Scientist: What surface does this nanobody cover on its target, a KfrB domain-containing protein from Comamonadaceae?

The target sequence is: MSDATQRAELRKAELKKLQTFASNNDLAIEMADMKTGNYQGRMGVHTDSFITQHVGGRKLVVHDKAIVGRDMQPGMDVKIDYSARRGNQAEVTKLKPIQARGITR

The starting nanobody is: DVQLVESGGGLVQAGGSLRLSCAASGFTLDGSLMWWGRQAPGKGREWVSGIDGYFDYTAYAKSVKGRFTISRDNAKNTLYLQMNNLKPEDTALYYCARINPAFGRFDYWGQGTQVTVSS

This is the structural model for those sequences.
């Protein structure tokens, strides 16, 4: 059994967990369009290989950490632009957090 | 009613340790996305650490990575922050918060617990 086959099985299991998470929260879920995608929103739950992003309309977009980086934090507002890719890396911009207008403490 | 109550803060000398607790009621930490944040006097709110309640993925701010550990106990419905090798710049009001998993927005915050690190 090759290490590549084991990695593929682990990634498949991760995606199934993300699909279950989305279903449990009434969210649509899709993989990022790695050629032309341009996404903005708050980062969500992580697996070992993937990070999700809330992009509005009750939708999660799944990003491969090998392409977008491994150090994004849940709740961070981020723009991810695949059309501006250099090599294998998407362009990632961490946006200034929106002030929580209804939270006064 | 959803409620988050922090405890375990106090005065500690530099190099010391504290363990913060965040007791949750009105929802289960299992399946929740939680943060620890802090606010020092005269400064804005700063993210410290986060944990997702489904996958147990953890993340840390660069300034605390290697010194702080986030964890939870689902049976006690309590979130923890173990803080080691504390520094004066860690002095702040520490609070826990929940991110709504359907929208990625904060919906509840605790009142906070004060941590003061003397040099």
């Amino acid at each position: 059994m090759s290490d590549a086959t084991q990695r593929a099985e682990l990634r498949k299991a991760e995606l199934k967990k993300l699909q279950t998470f989305a279903s449990n929260n009434d969210l649509a879920i899709e993989m990022a369009d790695m050629k032309t995608g341009n996404y903005q929103g708050r980062m969500g739950v992580h697996t070992d290989s993937f990070i999700t992003q809330h992009v509005g309309g009750r939708k999660l977009v799944v990003h491969d950490k090998a392409i977008v980086g491994r150090d994004m934090q849940p709740g961070m507002d981020v723009k991810i632009d695949y059309s501006a890719r250099r090599g294998n890396q998407a362009e990632v911009t961490k946006l200034k957090p929106i002030q929580a207008r209804g939270i006064t403490r | 009613d959803v409620q988050l109550v922090e405890s375990g803060g106090g005065l500690v000398q530099a190099g010391g340790s504290l363990r913060l607790s965040c007791a949750a009621s009105g929802f289960t930490l299992d399946g929740s996305l939680m943060w620890w944040g802090r606010q020092a006097p005269g400064k804005g709110r700063e993210w410290v650490s986060g944990i997702d309640g489904y996958f147990d993925y953890t993340a840390y701010a660069k300034s605390v990575k290697g010194r702080f550990t986030i964890s939870r106990d689902n049976a006690k419905n309590t979130l923890y922050l173990q803080m080691n090798n504390l520094k004066p710049e860690d002095t702040a009001l520490y609070y826990c918060a929940r991110i709504n998993p359907a929208f990625g927005r904060f919906d509840y915050w605790g009142q906070g617990t004060q941590v003061t690190v003397s040099s």

Colleague: It covers one side of a helix, neighbouring strands and the loops around them. All structures and outcomes here are computed, with no experimental measurement behind them. Numbering runs sequentially along each chain and follows no antibody scheme. Each variant is compared with the template, meaning the best design so far.

Scientist: The binder's Y54, in CDR2, rests against target F21. Is Y54F predicted to let the binder engage the target more strongly?

Colleague: No, about as strongly, so the template keeps tyrosine. Phenylalanine still meets F21, suggesting that the ring matters more than the hydroxyl. Binder Y57 also picks up target T47.

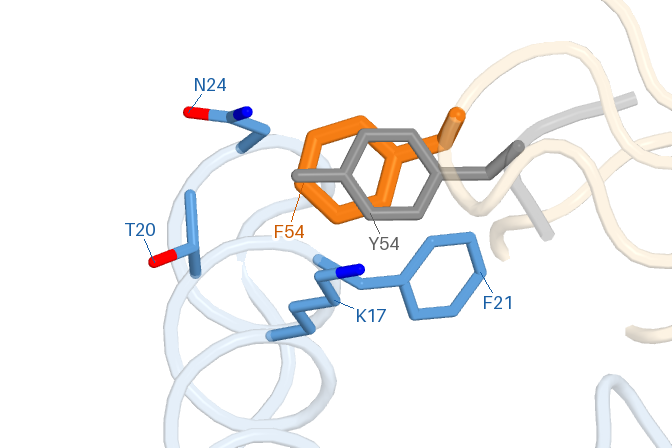
Y54F is shown with the old side chain in gray, the new one in orange, and target K17, T20, F21 and N24 in blue. These views use one predicted model apiece and draw its polar contacts as dashes; the discussion ignores those that don't recur across predictions.

Scientist: In CDR3, binder R105 lies against target R42. Give a verdict on R105Y: tighter, looser, or the same predicted binding?

Colleague: The same, and arginine stays. Tyrosine also lies against R42, binder Y57 gains target T47 and D48, and the backbone of binder A102 hydrogen-bonds to target H54. These extra contacts bring no clear advantage.

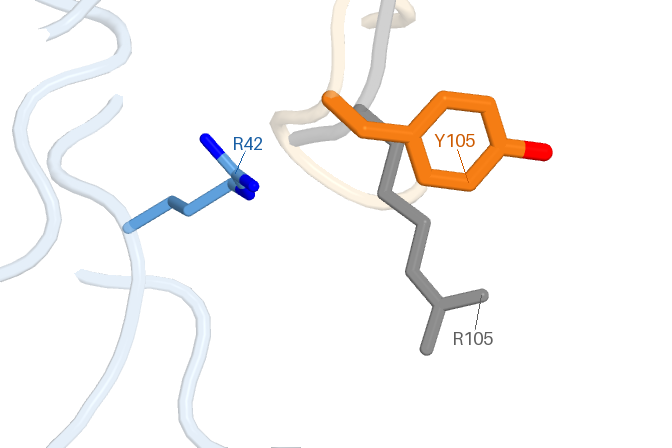
R105Y is shown beside target R42.

Scientist: Binder P101, in CDR3, sits on F21 and N25 of the target helix. Might P101L make this a weaker binder in the predictions?

Colleague: Yes, a weaker binder, so proline stays. The variant has no reliable placement on the target. Leucine may fit the helix less well, or free a loop that proline holds in shape.

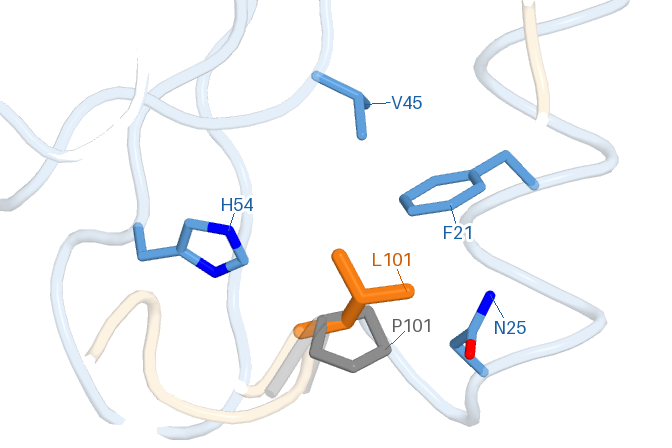
P101L is shown with target F21, N25, V45 and H54.

Scientist: Binder G104, also in CDR3, only grazes target R42 and H54. Evaluate G104T: is the modelled binder better, worse, or equivalent?

Colleague: Worse, and the mutation is dropped. Its docking is uncertain, so there are no new contacts to trust. Threonine branches right beside the backbone, which may be awkward at this point in the loop.

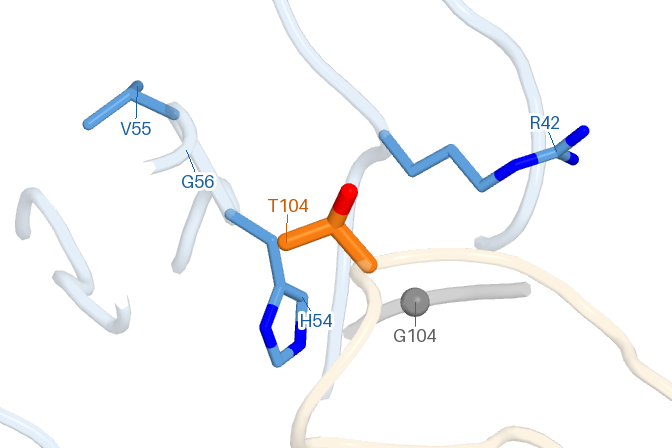
G104T is shown with target R42, H54, V55 and G56.

Scientist: I99 in the binder's CDR3 lightly brushes target P74 and G75. Would I99S be expected to mature affinity?

Colleague: No, it erodes predicted affinity, and isoleucine stays. No dependable bound arrangement emerges. Such faint contacts hardly explain the loss, though a hydrophobic side chain may support CDR3 in a way that small, polar serine cannot.

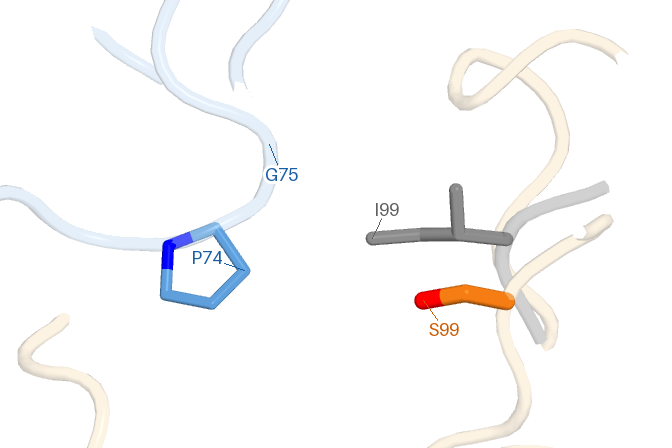
I99S is shown beside target P74 and G75.

Scientist: Binder L33, in CDR1, has no consistent contact with the target. Will L33I make the modelled engagement stronger?

Colleague: No, about as strong, so leucine remains. Isoleucine does reach target V45 and P74, but exchanging such similar hydrophobic side chains apparently adds little.

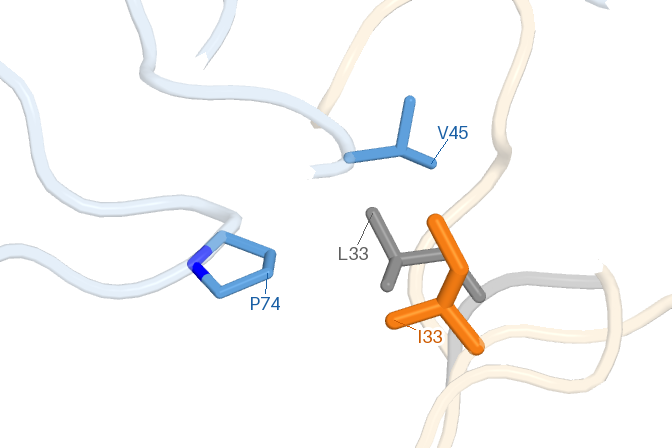
L33I is shown with target V45 and P74.

Scientist: A102 in the binder's CDR3 skims target N25, L27, H54 and R58. What is the computed verdict on A102S: tighter, looser, or the same?

Colleague: The same, and alanine stays. Serine skims the same residues, and its hydroxyl seems to find no useful partner.

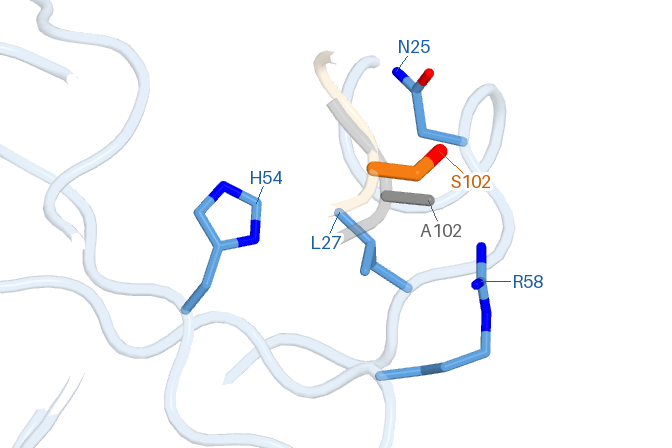
A102S is shown among target N25, L27, H54 and R58.

Scientist: Binder W35, in CDR1, presses on target P74 and hydrogen-bonds to its backbone. I wonder whether W35T weakens predicted binding.

Colleague: Not weaker, just equivalent, and the template keeps tryptophan. Threonine makes no lasting target contact, while binder F106 gains target Q99. Either the tryptophan contributes little or the new contact compensates.

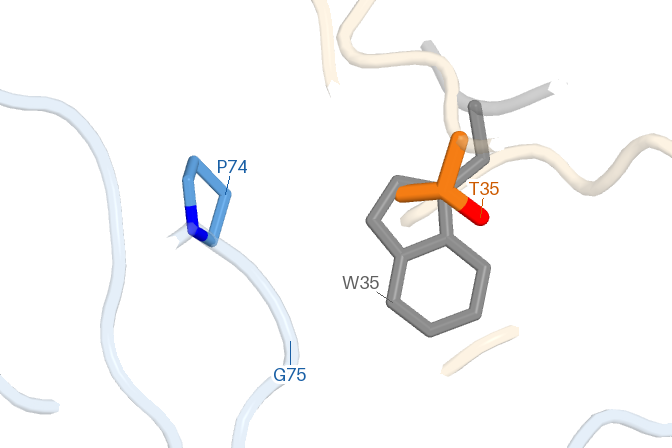
W35T is shown beside target P74 and G75.

Scientist: Back to binder G104 and its faint contact with target R42 and H54. Evaluate G104Y: a better, worse, or equivalent binder by prediction?

Colleague: A better binder, and it becomes the template. Tyrosine lies across target R42, G44, P74 and G75. Glycines leave the backbone exposed, so this patch probably suits a flat ring. Elsewhere, binder W35, R45 and Y54 gain contacts with target I98, I103 and K17, respectively.

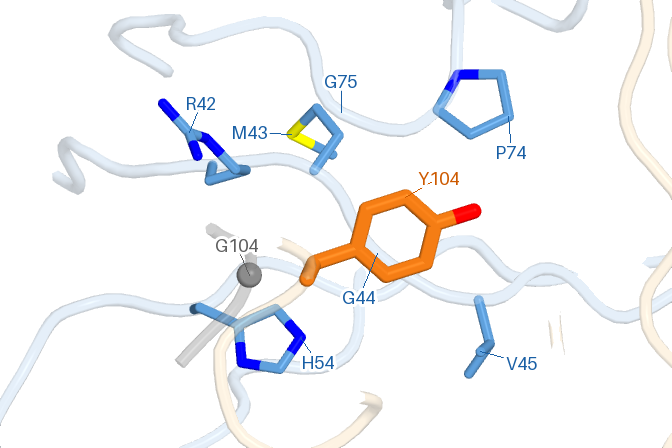
G104Y is shown with target R42, G44, H54, P74 and G75.

Scientist: Binder Y104 now covers target R42, G44, P74 and G75. Would Y104R count as affinity-maturing in the predictions?

Colleague: No, it erodes predicted affinity severely, so tyrosine stays. The binder has no convincing position on the target. Arginine lacks the aromatic ring and would bring positive charge near target R42, and either could hurt.

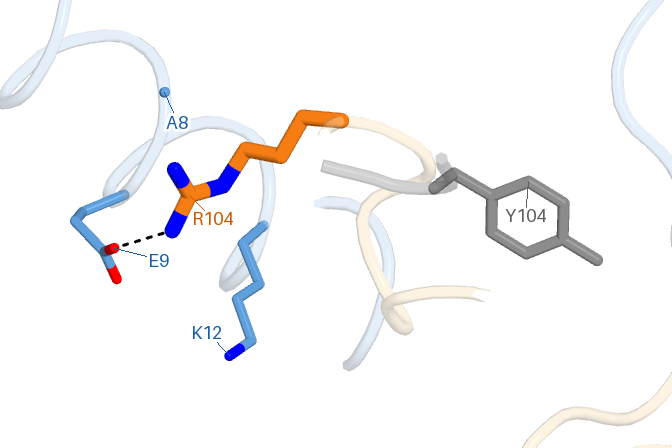
Y104R is shown with target A8, E9 and K12, with the old binder laid onto the new pose.

Scientist: Binder P101 still rests on target F21 and N25. Is P101T expected to make this template engage more strongly?

Colleague: No, far less strongly, and proline is retained. The modelled complex is too uncertain to read. Threonine is close to proline in size, which suggests that ring shape or backbone restraint matters here beyond bulk.

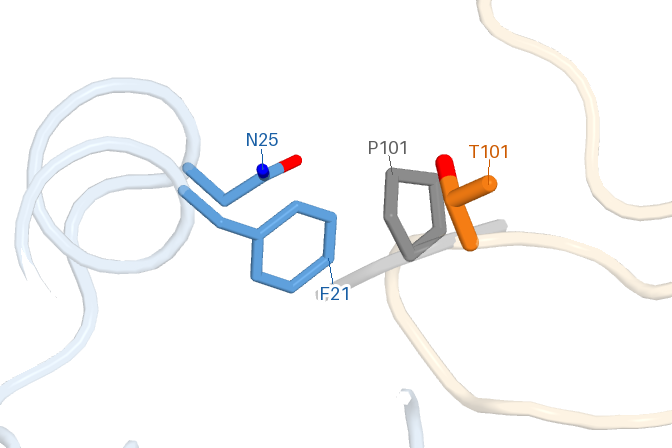
P101T is shown beside target F21 and N25.

Scientist: F55 in the binder's CDR2 nestles among target K17, L18, F21, V45 and T47. Give a verdict on F55G: tighter, looser, or the same modelled binding?

Colleague: Much looser, so phenylalanine stays. No trustworthy docking remains. The ring bridges the target's helix and strand, and removing it probably leaves a largely hydrophobic hollow unfilled. Glycine may also make CDR2 floppier.

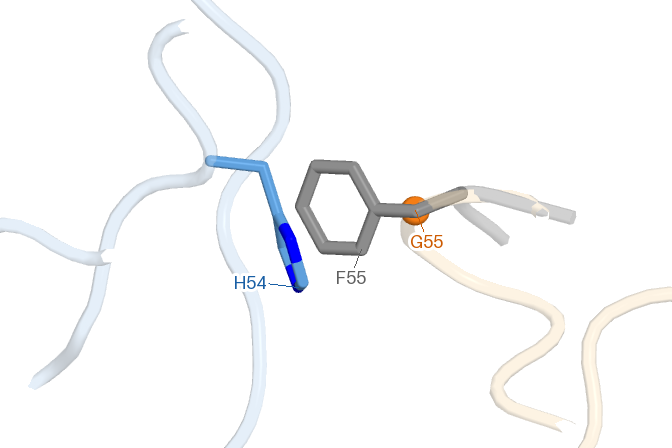
F55G is shown with target H54, with the old binder laid onto the new pose.

Scientist: Binder F103, in CDR3, makes only glancing contact with target R42, H54 and R58. Can you tell me if F103Q gives a weaker predicted binder?

Colleague: Not weaker, just equivalent, and the template is unchanged. Glutamine still brushes R42 and H54, and binder W109 gains target G102. This ring seems to contribute little, despite its place next to binder Y104.

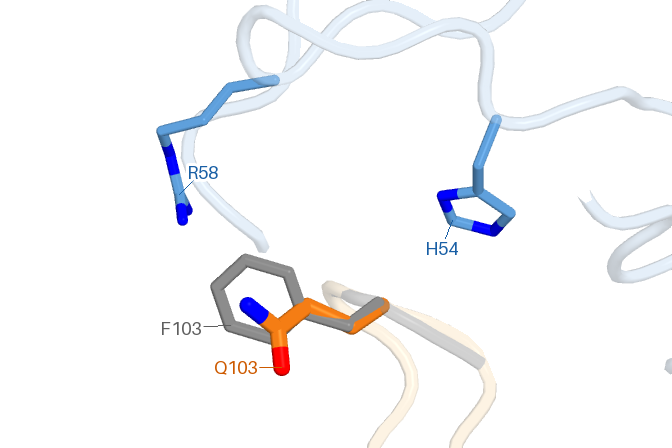
F103Q is shown beside target H54 and R58.

Scientist: Take binder P101 again, against target F21 and N25. How does P101W compute: better binder, worse binder, or equivalent?

Colleague: A far worse binder, so proline stays. Again there is no credible placement. With leucine, threonine and tryptophan all losing ground, the likeliest reading is that this site needs proline's compact, rigid shape.

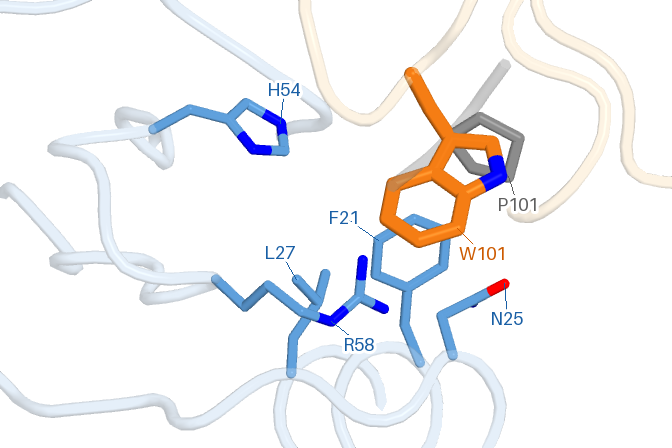
P101W is shown with target F21, N25, L27, H54 and R58.

Scientist: In this template, binder W35 leans on target G75 and I98. Would W35Y be predicted to mature affinity?

Colleague: No, predicted affinity stays flat, and tryptophan remains. Tyrosine just grazes target A100, while binder R45 shifts from target I103 to A100. Together with W35T, this suggests a tolerant position.

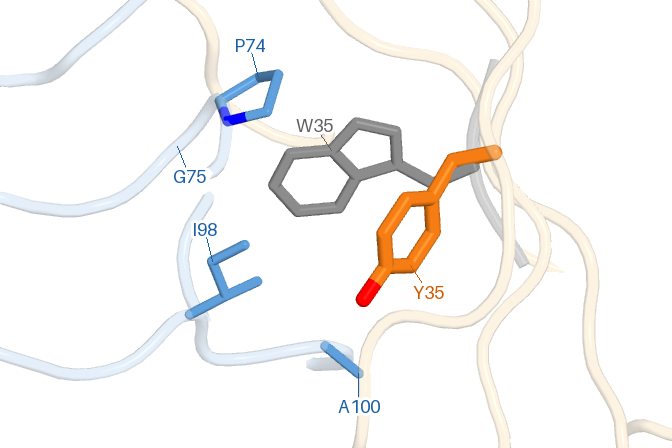
W35Y is shown with target P74, G75, I98 and A100.

Scientist: Binder R105 touches target R42, putting two positive charges close together. Will R105G strengthen the modelled engagement?

Colleague: No, it is about as strong, so arginine stays. Glycine hardly reaches R42. Lost packing may offset relieved repulsion, but since tyrosine is also neutral in effect, the position may simply matter little.

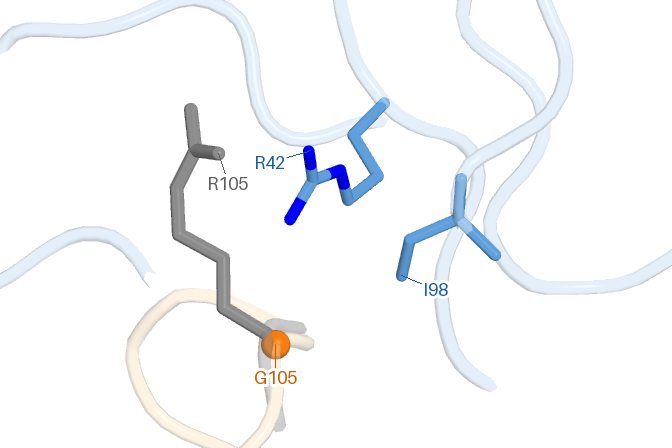
R105G is shown with target R42 and I98.

Scientist: Consider binder Y104 on target R42, G44, P74 and G75 again. What is the predicted verdict on Y104N: tighter, looser, or the same?

Colleague: Much looser, and tyrosine is kept. The variant's bound position is unresolved. Asparagine is probably too short and polar to cover the patch. Of the replacements for the original glycine, only the aromatic one helps.

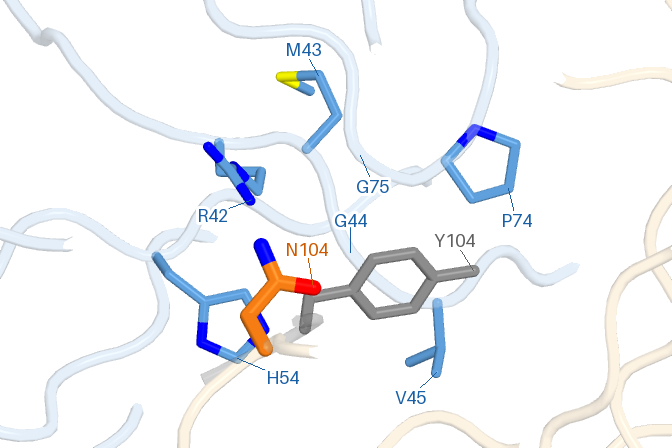
Y104N is shown with target R42, G44, H54, P74 and G75.

Scientist: F106 in the binder's CDR3 sits against target I103. I wonder whether F106V makes the modelled binder weaker.

Colleague: Not weaker; stronger, in fact, and the mutation joins G104Y in the template. Valine only brushes I103, and binder W35 loses target I98, so the contacts do not explain the gain. Perhaps a smaller side chain lets CDR3 settle more comfortably.

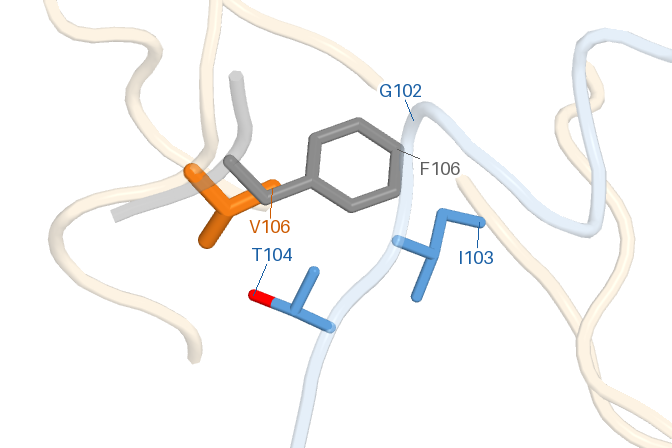
F106V is shown beside target G102, I103 and T104.

Scientist: Binder A59, in CDR2, rests on target P74. Would A59E be considered affinity-maturing by prediction?

Colleague: Yes, it matures predicted affinity and enters the template. Glutamate keeps the P74 contact and hydrogen-bonds to target H46, probably because it offers the reach and polar tip that alanine lacks. The backbone of binder A102 also gains a hydrogen bond to target H54, while binder W47 loses target Q73.

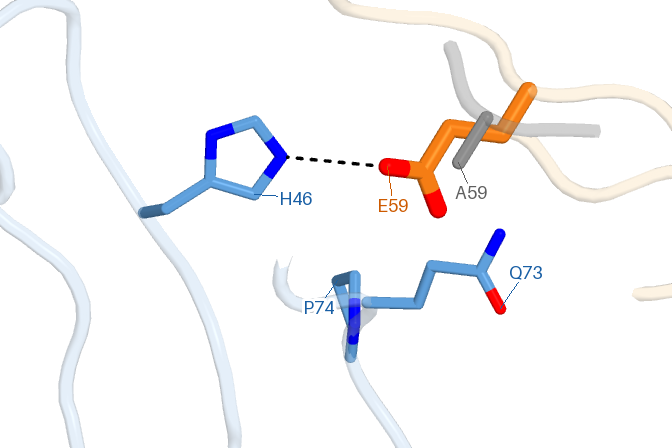
A59E is shown with target H46, Q73 and P74.

Scientist: Which design comes out best overall?

Colleague: The one carrying G104Y, F106V and A59E. It ranks far above the start, and its interface is predicted with confidence.

Its sequence is: DVQLVESGGGLVQAGGSLRLSCAASGFTLDGSLMWWGRQAPGKGREWVSGIDGYFDYTEYAKSVKGRFTISRDNAKNTLYLQMNNLKPEDTALYYCARINPAFYRVDYWGQGTQVTVSS

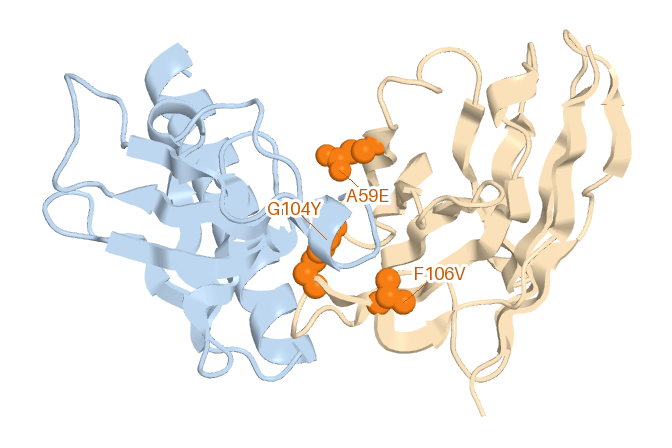
The whole final complex is shown with the target in pale blue, the binder in pale orange, and the side chains that differ from the start as orange spheres.

Scientist: What does this target want from a binder, then?

Colleague: The predictions favor three anchors on the binder. F55 places a hydrophobic ring among target K17, L18, F21, V45 and T47. P101 sets a compact, rigid residue against target F21 and N25. Y104 lays an aromatic ring over target R42, G44, P74 and G75, and in the final complex its backbone hydrogen-bonds to R42.

Around those anchors, they favor glutamate at binder position 59 to reach target H46, valine over phenylalanine at 106, and isoleucine over serine at 99. Binder positions 33, 35, 54, 102, 103 and 105 tolerate the mutations tried.

They argue against removing the ring at binder position 55, replacing the proline at 101, or putting threonine, arginine or asparagine at 104. They also caution against judging by contacts alone, since a variant can add contacts with no predicted benefit, or shed them and improve.